Design notes on a minibinder for UPF0125 protein ASC76_17045

The target was UPF0125 protein ASC76_17045 from Burkholderiales, or possibly one domain of it.

Target sequence: MASAEAAAPGLSISVAYSPRAGEVDQVELRLPAGATVADAVQASGLQARHPQAALEALPVGIWGAFCTRDAVLRDRDRVELYRPLRVDPKEARRRRQRAQVTPRR

Starting binder sequence: QSAMEKLEKVLKSKKFKKLKRIIYNLIRLSHSKDKKIAKKAKKKLKKRVKKFFGDDDADDMYELFINMMEIRGAANQ

Modelled complex:
Amino acid sequence: MASAEAAAPGLSISVAYSPRAGEVDQVELRLPAGATVADAVQASGLQARHPQAALEALPVGIWGAFCTRDAVLRDRDRVELYRPLRVDPKEARRRRQRAQVTPRR
Amino acid sequence: QSAMEKLEKVLKSKKFKKLKRIIYNLIRLSHSKDKKIAKKAKKKLKKRVKKFFGDDDADDMYELFINMMEIRGAANQ
């Protein structure tokens, strides 16, 4: 029995992704200290489970706060992968304004 | 203000926090096998999203809002 694994510092991380309304796929991981959000997503294996989505391109967050994939994890962080926006609300607002008589763009 | 910033602001608001349990119940009902119940729940959810984000943004924010609520809800299990 190798004791090195028990002695290594590590983070208990979860990664969650909802492929559609009503479904959440969550994975629990151990990662070394200094691991990033990108590391967690890669290690989760979620991409293989959801080949229809490009998980590396999705918006990410930790406990509901959006972040970048460079963010360094802390123990018990929950990495969340969000579904892509069909239309950015800023872009949708611009489209609606162009369709209205008064504001033209 | 980006979609993500708008969502975070709403989720931290007192208005949302007071309604959180009702909204989660509506989300659960929206997935009911009874189509009549599910349709009614979805209609109520869209109405709530309109109140949070305004009529102009509601349709575009709906999916993001539901996505975040379900992801956060799973964490509270």

All structures and outcomes below were predicted by a structural model, and none was verified by measurement.

Round 1 made the changes D60E and I71Q, and predicted binding got worse. Both lay in the binder's fourth helix: one lengthened an acidic side chain, and the other replaced a hydrophobic one with a polar amide. Neither the starting design nor the variant could be placed reliably on the target, so there were no contacts to explain the drop. The starting design remained the incumbent.

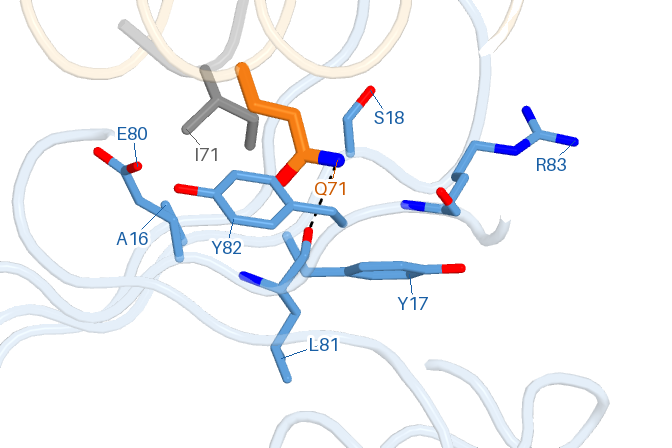
I71Q near target Ala16, Ser18, Glu80 and Tyr82, with the old side chain in gray, the new one in orange and target residues in blue. The close-ups each come from a single predicted structure, whose polar contacts are dashed; the text goes by what most predictions agree on, which may be fewer bonds.

Round 2 tested K6M with H31N, and the pair came out ahead of the incumbent in the prediction. The binder now had a definite position on the target. Met6, which removed a positive charge from the first helix, made no lasting contact, and Asn31 in the second helix only grazed target Ala21 and Gly22. Such sparse contacts did not account for the gain or show which change mattered. Both were carried forward.

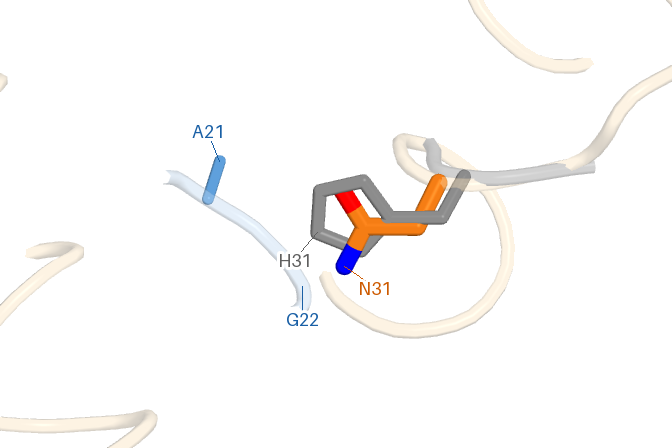
H31N beside target Ala21 and Gly22.

In round 3, M4Q, N31R and E70K together lowered predicted affinity sharply. Binder Met4 had rested against target Pro59, Phe66 and Leu85, a nonpolar patch probably ill suited to glutamine. Binder Glu70 had lain against target Ala21 and hydrogen bonded to the backbone of Gly22. Lysine reversed its charge, while arginine at binder position 31 brought another positive charge toward the same loop. The variant had no dependable placement, the causes could not be separated, and the incumbent stayed.

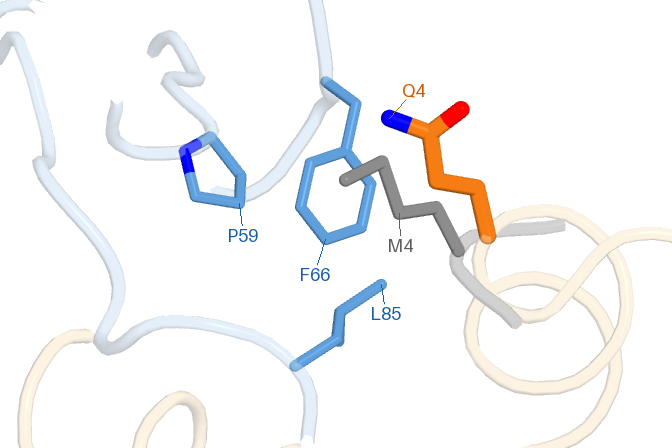
M4Q with target Pro59, Phe66 and Leu85, the variant laid onto the earlier design's pose.

Judged against the incumbent, round 4's I71V variant had a looser predicted hold. Binder Ile71 had nestled against target Ala16, Tyr17, Ser18 and Glu80, with its backbone hydrogen bonded to target Arg78. With valine, the model could no longer settle on a binding position. Valine is just one carbon smaller, which suggested that this site needed isoleucine's full reach. Ile71 was retained.

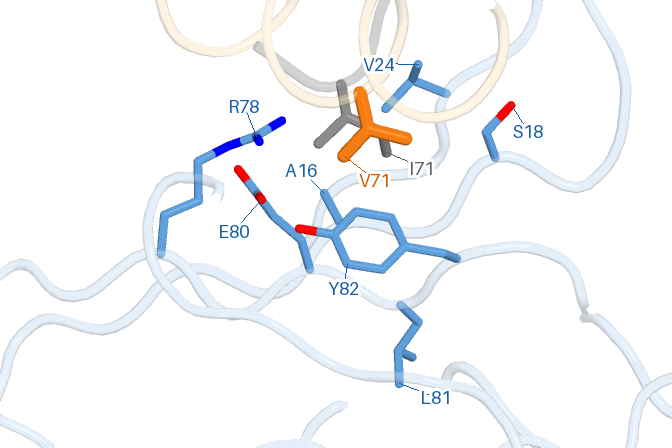
I71V among target Ala16, Ser18, Arg78, Glu80 and Tyr82.

The computed verdict on round 5's K50R, L64S and G73A was improved binding. Binder Leu64 had leaned on target Leu85, whereas the smaller serine only brushed Leu85 and Arg86. Binder positions 50 and 73 had no regular target contact before or after, and binder Ile71 lost touch with target Ala16 and Tyr17. The contacts therefore did not explain the gain. Alanine favors a helix more than glycine does and may have steadied the fourth helix, but it was not tested alone. All three changes entered the incumbent.

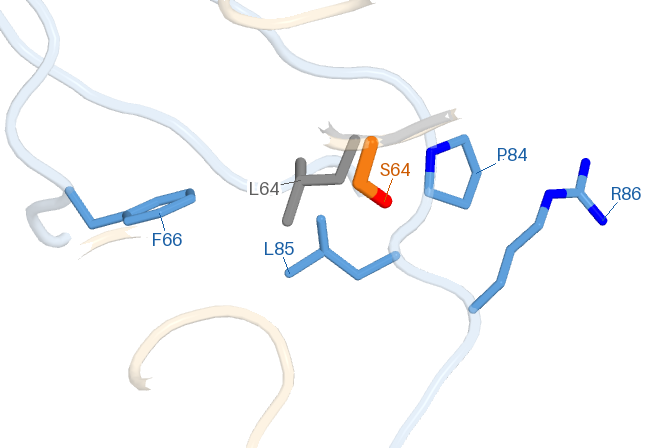
L64S near target Phe66, Leu85 and Arg86.

When it came to A3Y and E8I in round 6, modelled binding got worse. Binder Ala3 had touched target Leu85. Tyrosine kept that contact, extended along target Val87, Asp88 and Pro89, and hydrogen bonded to the Val87 backbone. Binder Ile8 lay against target Phe66, as Glu8 had. The added contacts did not translate into a better result, and neither change was kept.

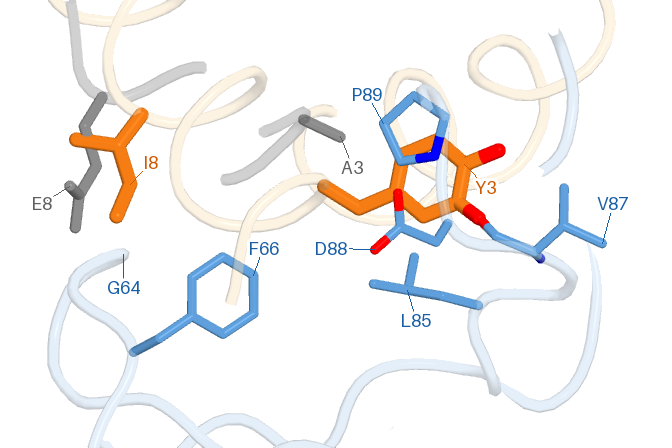
A3Y and E8I with target Phe66, Leu85, Val87, Asp88 and Pro89.

Round 7 tested A3R with M68F, and the prediction put the variant far behind the incumbent, without a reliable placement. Arginine put a long, charged side chain where binder Ala3 had met target Leu85. Binder Met68 had fitted against target Gly64, Phe66 and Tyr82, and a rigid ring may have been unable to follow the contour that flexible methionine did. Either change could have been responsible, and both were dropped.

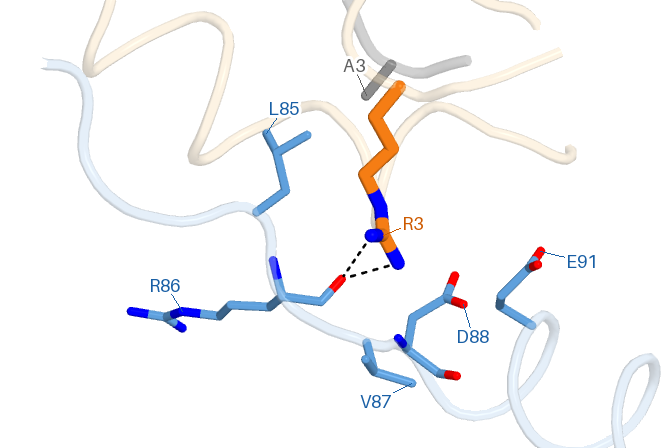
A3R near target Leu85, Arg86, Asp88 and Glu91.

In round 8, E8I on its own lowered predicted affinity. Isoleucine again preserved the contact with target Phe66. Elsewhere, binder Met61 gained a contact with target Pro89, and binder Ile71 regained target Tyr17, so the contacts offered no reason for the decline. This change might have been enough to cause the loss in round 6, which left the effect of A3Y uncertain. Glu8 stayed in the binder.

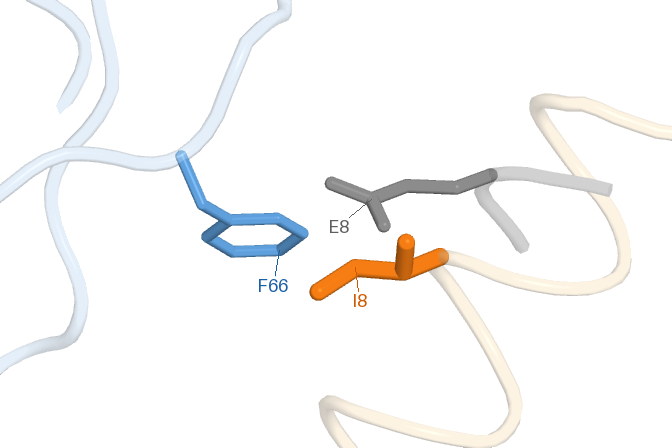
E8I beside target Phe66.

Set against the incumbent, round 9's M61F variant had a firmer predicted hold. Binder Met61, in the fourth helix, had made no consistent target contact, while phenylalanine reached target Pro89. Aromatic rings often stack well against proline, which offered a plausible reason for the gain, although better packing within the binder was also possible. This single change was carried forward.

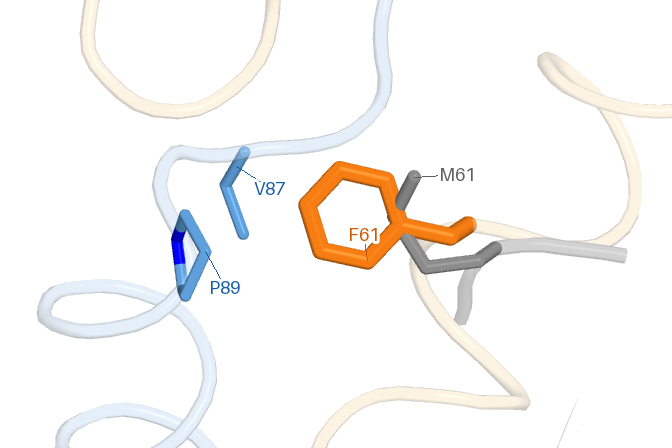
M61F near target Val87 and Pro89.

For Y24L and R48H in round 10, the computed verdict was improved binding. These positions lay in the binder's second and third helices, and neither engaged the target with its old or new side chain. The contacts gave no explanation, and any benefit was presumably indirect, perhaps through the binder's fold. Both changes joined the incumbent.

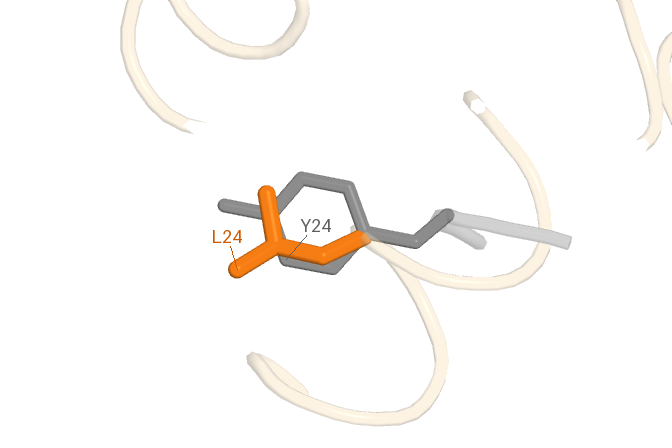
Y24L, with no target residue close enough to be drawn.

With D60L, S64L and I71V in round 11, predicted binding got much worse, and the binder lost its defined position. Binder Asp60 had lightly touched target Arg86, and binder Ser64 had skimmed target Leu85. Binder Ile71 had sat against target Ser18, Glu80 and Tyr82, still with its backbone bond to Arg78. Leucine at position 64 had been compatible with an earlier interface, while I71V alone had disrupted it. Valine was thus a likely contributor, although removing the acid at position 60 may have added to the loss. The incumbent was unchanged.

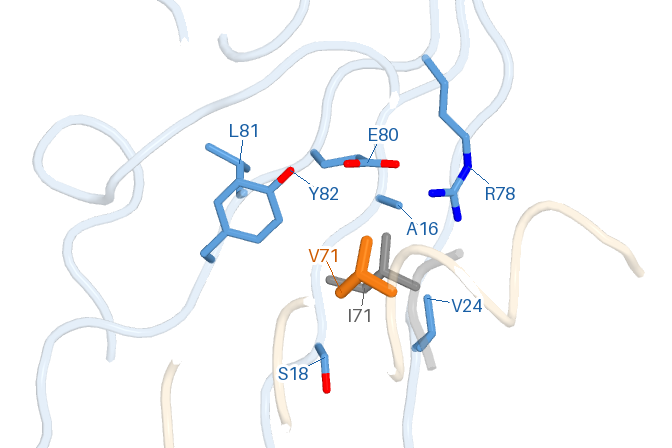
I71V surrounded by target Ser18, Val24, Arg78, Glu80 and Tyr82.

Round 12 tested S2N, L7W and N67I, which came out far behind the incumbent in the model and gave no trustworthy placement. Binder Ser2 had only just reached target Asp88, Leu7 had rested on target Phe66, and Asn67 had lain along target Arg83. Tryptophan may have been too bulky beside Phe66, and isoleucine may have suited the arginine's polar surroundings poorly. No change was isolated, and none was kept.

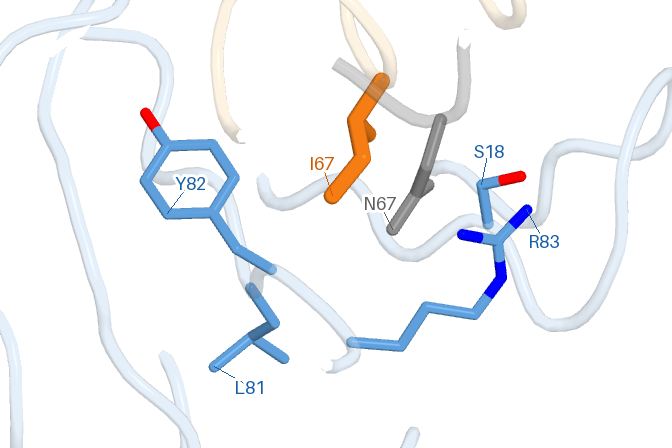
N67I near target Ser18, Tyr82 and Arg83.

In round 13, A75S left predicted affinity about where it was. Near the end of the binder's fourth helix, serine touched target Trp63 and Arg78 just as alanine had. The site appeared to accept either small side chain, with no evident benefit from the hydroxyl. The incumbent kept Ala75.

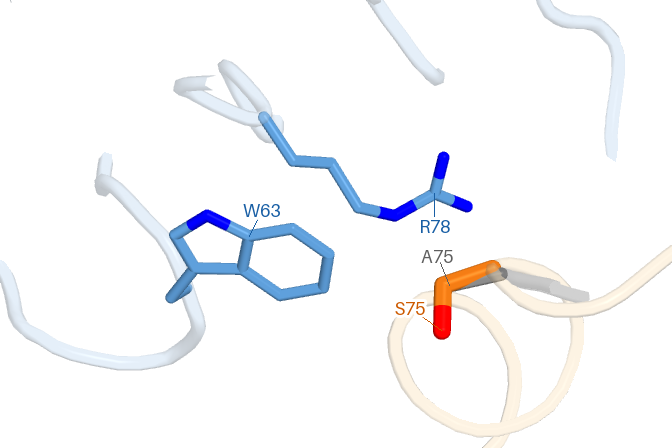
A75S beside target Trp63 and Arg78.

Compared with the incumbent, round 14's variant with E8Y and M68I had a far looser predicted hold. In this incumbent, binder Glu8 both touched target Phe66 and hydrogen bonded to its backbone, whereas tyrosine met target Ala65 instead. Binder Met68 had spanned target Gly64, Phe66 and Tyr82, but the shorter, branched isoleucine kept only Tyr82. Both positions thus let go of Phe66, a plausible cause of the large loss. Neither change was adopted.

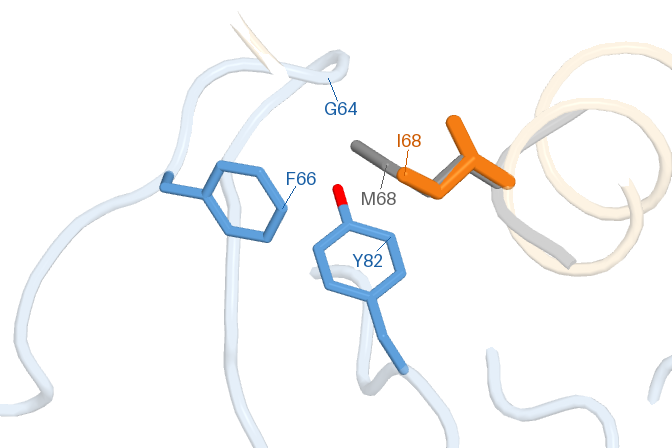
M68I with target Gly64, Phe66 and Tyr82.

The computed verdict on M4I and K20E in round 15 was improved binding. Binder Ile4 covered target Phe66 and Leu85 as methionine had, keeping that patch hydrophobic. Binder position 20, in the second helix, stayed out of contact. Isoleucine may have fitted more snugly, or the charge reversal may have eased repulsion within the lysine-rich binder. Binder Glu8 lost its hydrogen bond to the target Phe66 backbone, so that bond was apparently dispensable. Both changes were carried forward.

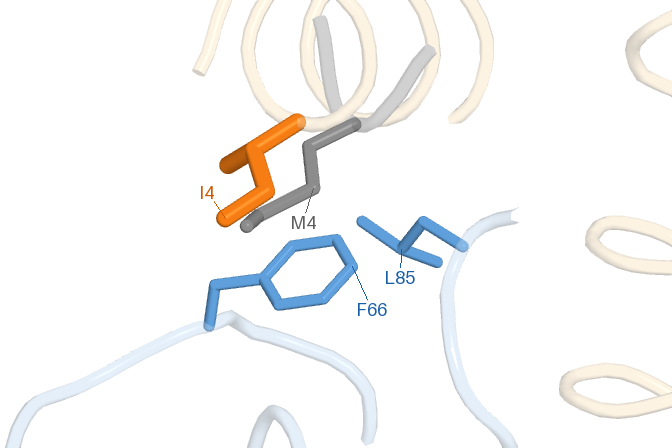
M4I against target Phe66 and Leu85.

When it came to E8F and I71Y in round 16, modelled binding got much worse, and no clear binding position remained. Aromatic rings replaced binder Glu8, beside target Phe66, and binder Ile71, against target Ser18, Glu80 and Tyr82. Tyrosine may have overfilled a site that valine had seemed to underfill, though the change at position 8 could also have contributed. The incumbent stood.

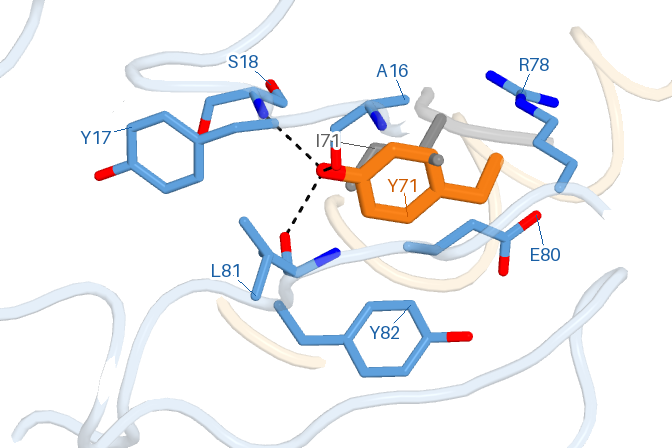
I71Y among target Ser18, Arg78, Glu80 and Tyr82.

Round 17 tested E8G, N67D and E70L, and the prediction placed the variant far behind the incumbent, with its position on the target unresolved. Glycine removed the binder side chain that had touched target Phe66 and may have weakened the first helix. Aspartate replaced binder Asn67 beside target Arg83, and any attraction between the charges failed to rescue the variant. Leucine could not reproduce binder Glu70's hydrogen bond to the target Gly22 backbone. The separate effects were unknown, and all three changes were discarded.

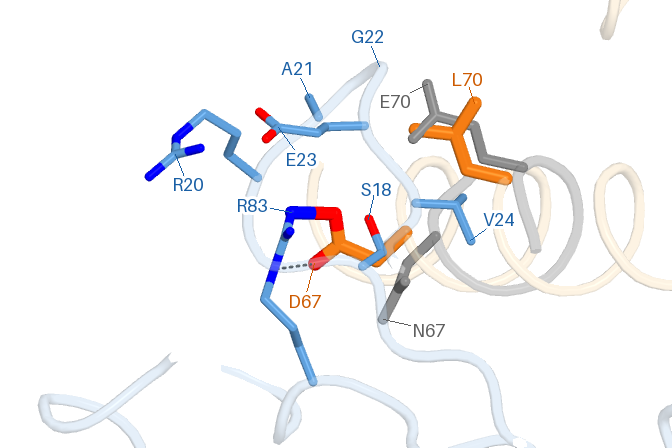
E70L and N67D near target Ala21, Gly22, Val24 and Arg83.

The best design overall was the round 15 incumbent, which carried M4I, K6M, K20E, Y24L, H31N, R48H, K50R, M61F, L64S and G73A. It was predicted to bind far better than the starting design, with a confidently modelled interface.

Final binder sequence: QSAIEMLEKVLKSKKFKKLERIILNLIRLSNSKDKKIAKKAKKKLKKHVRKFFGDDDADDFYESFINMMEIRAAANQ

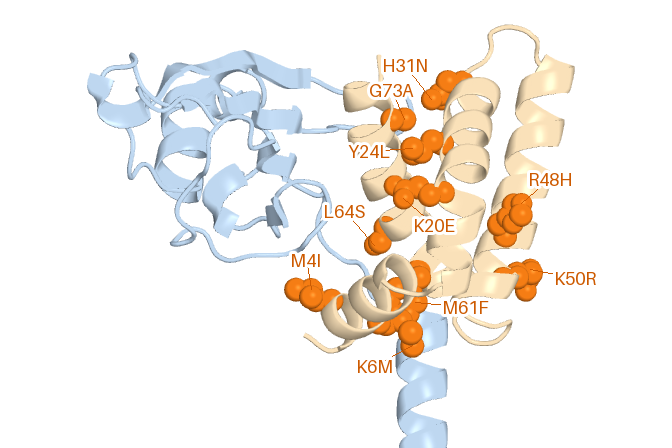
The whole final complex, with the target in pale blue, the binder in pale orange and side chains that differ from the start as orange spheres.

The predictions favored a binder that met this target with its first and fourth helices. Target Phe66 and Leu85 were best covered by aliphatic side chains, supplied by binder Ile4 and Leu7, with Ala3 at the edge and flexible Met68 bridging Phe66 and Tyr82. Isoleucine was preferred at binder position 71, against target Ser18, Glu80 and Tyr82. Small residues followed, with binder Ala74 on target Val24 and alanine or serine at position 75 by target Trp63 and Arg78. Phenylalanine was favored at binder position 61, although its contact with target Pro89 did not persist in the final model.

The favored polar residues on the binder were Glu8 beside target Phe66, Asn67 along target Arg83, and Glu70 bonded to the target Gly22 backbone. Binder Glu63 formed a salt bridge with target Arg86 but was never varied, and binder Asp60 sat near the like charge of target Glu91, a possible repulsion left unresolved. The predictions most directly disfavored valine at binder position 71 and isoleucine at position 8. On weaker evidence from combined changes, they also argued against aromatic rings at binder positions 7, 8, 68 and 71, a polar residue at 4, a shorter branched one at 68, and replacing Asn67 or Glu70.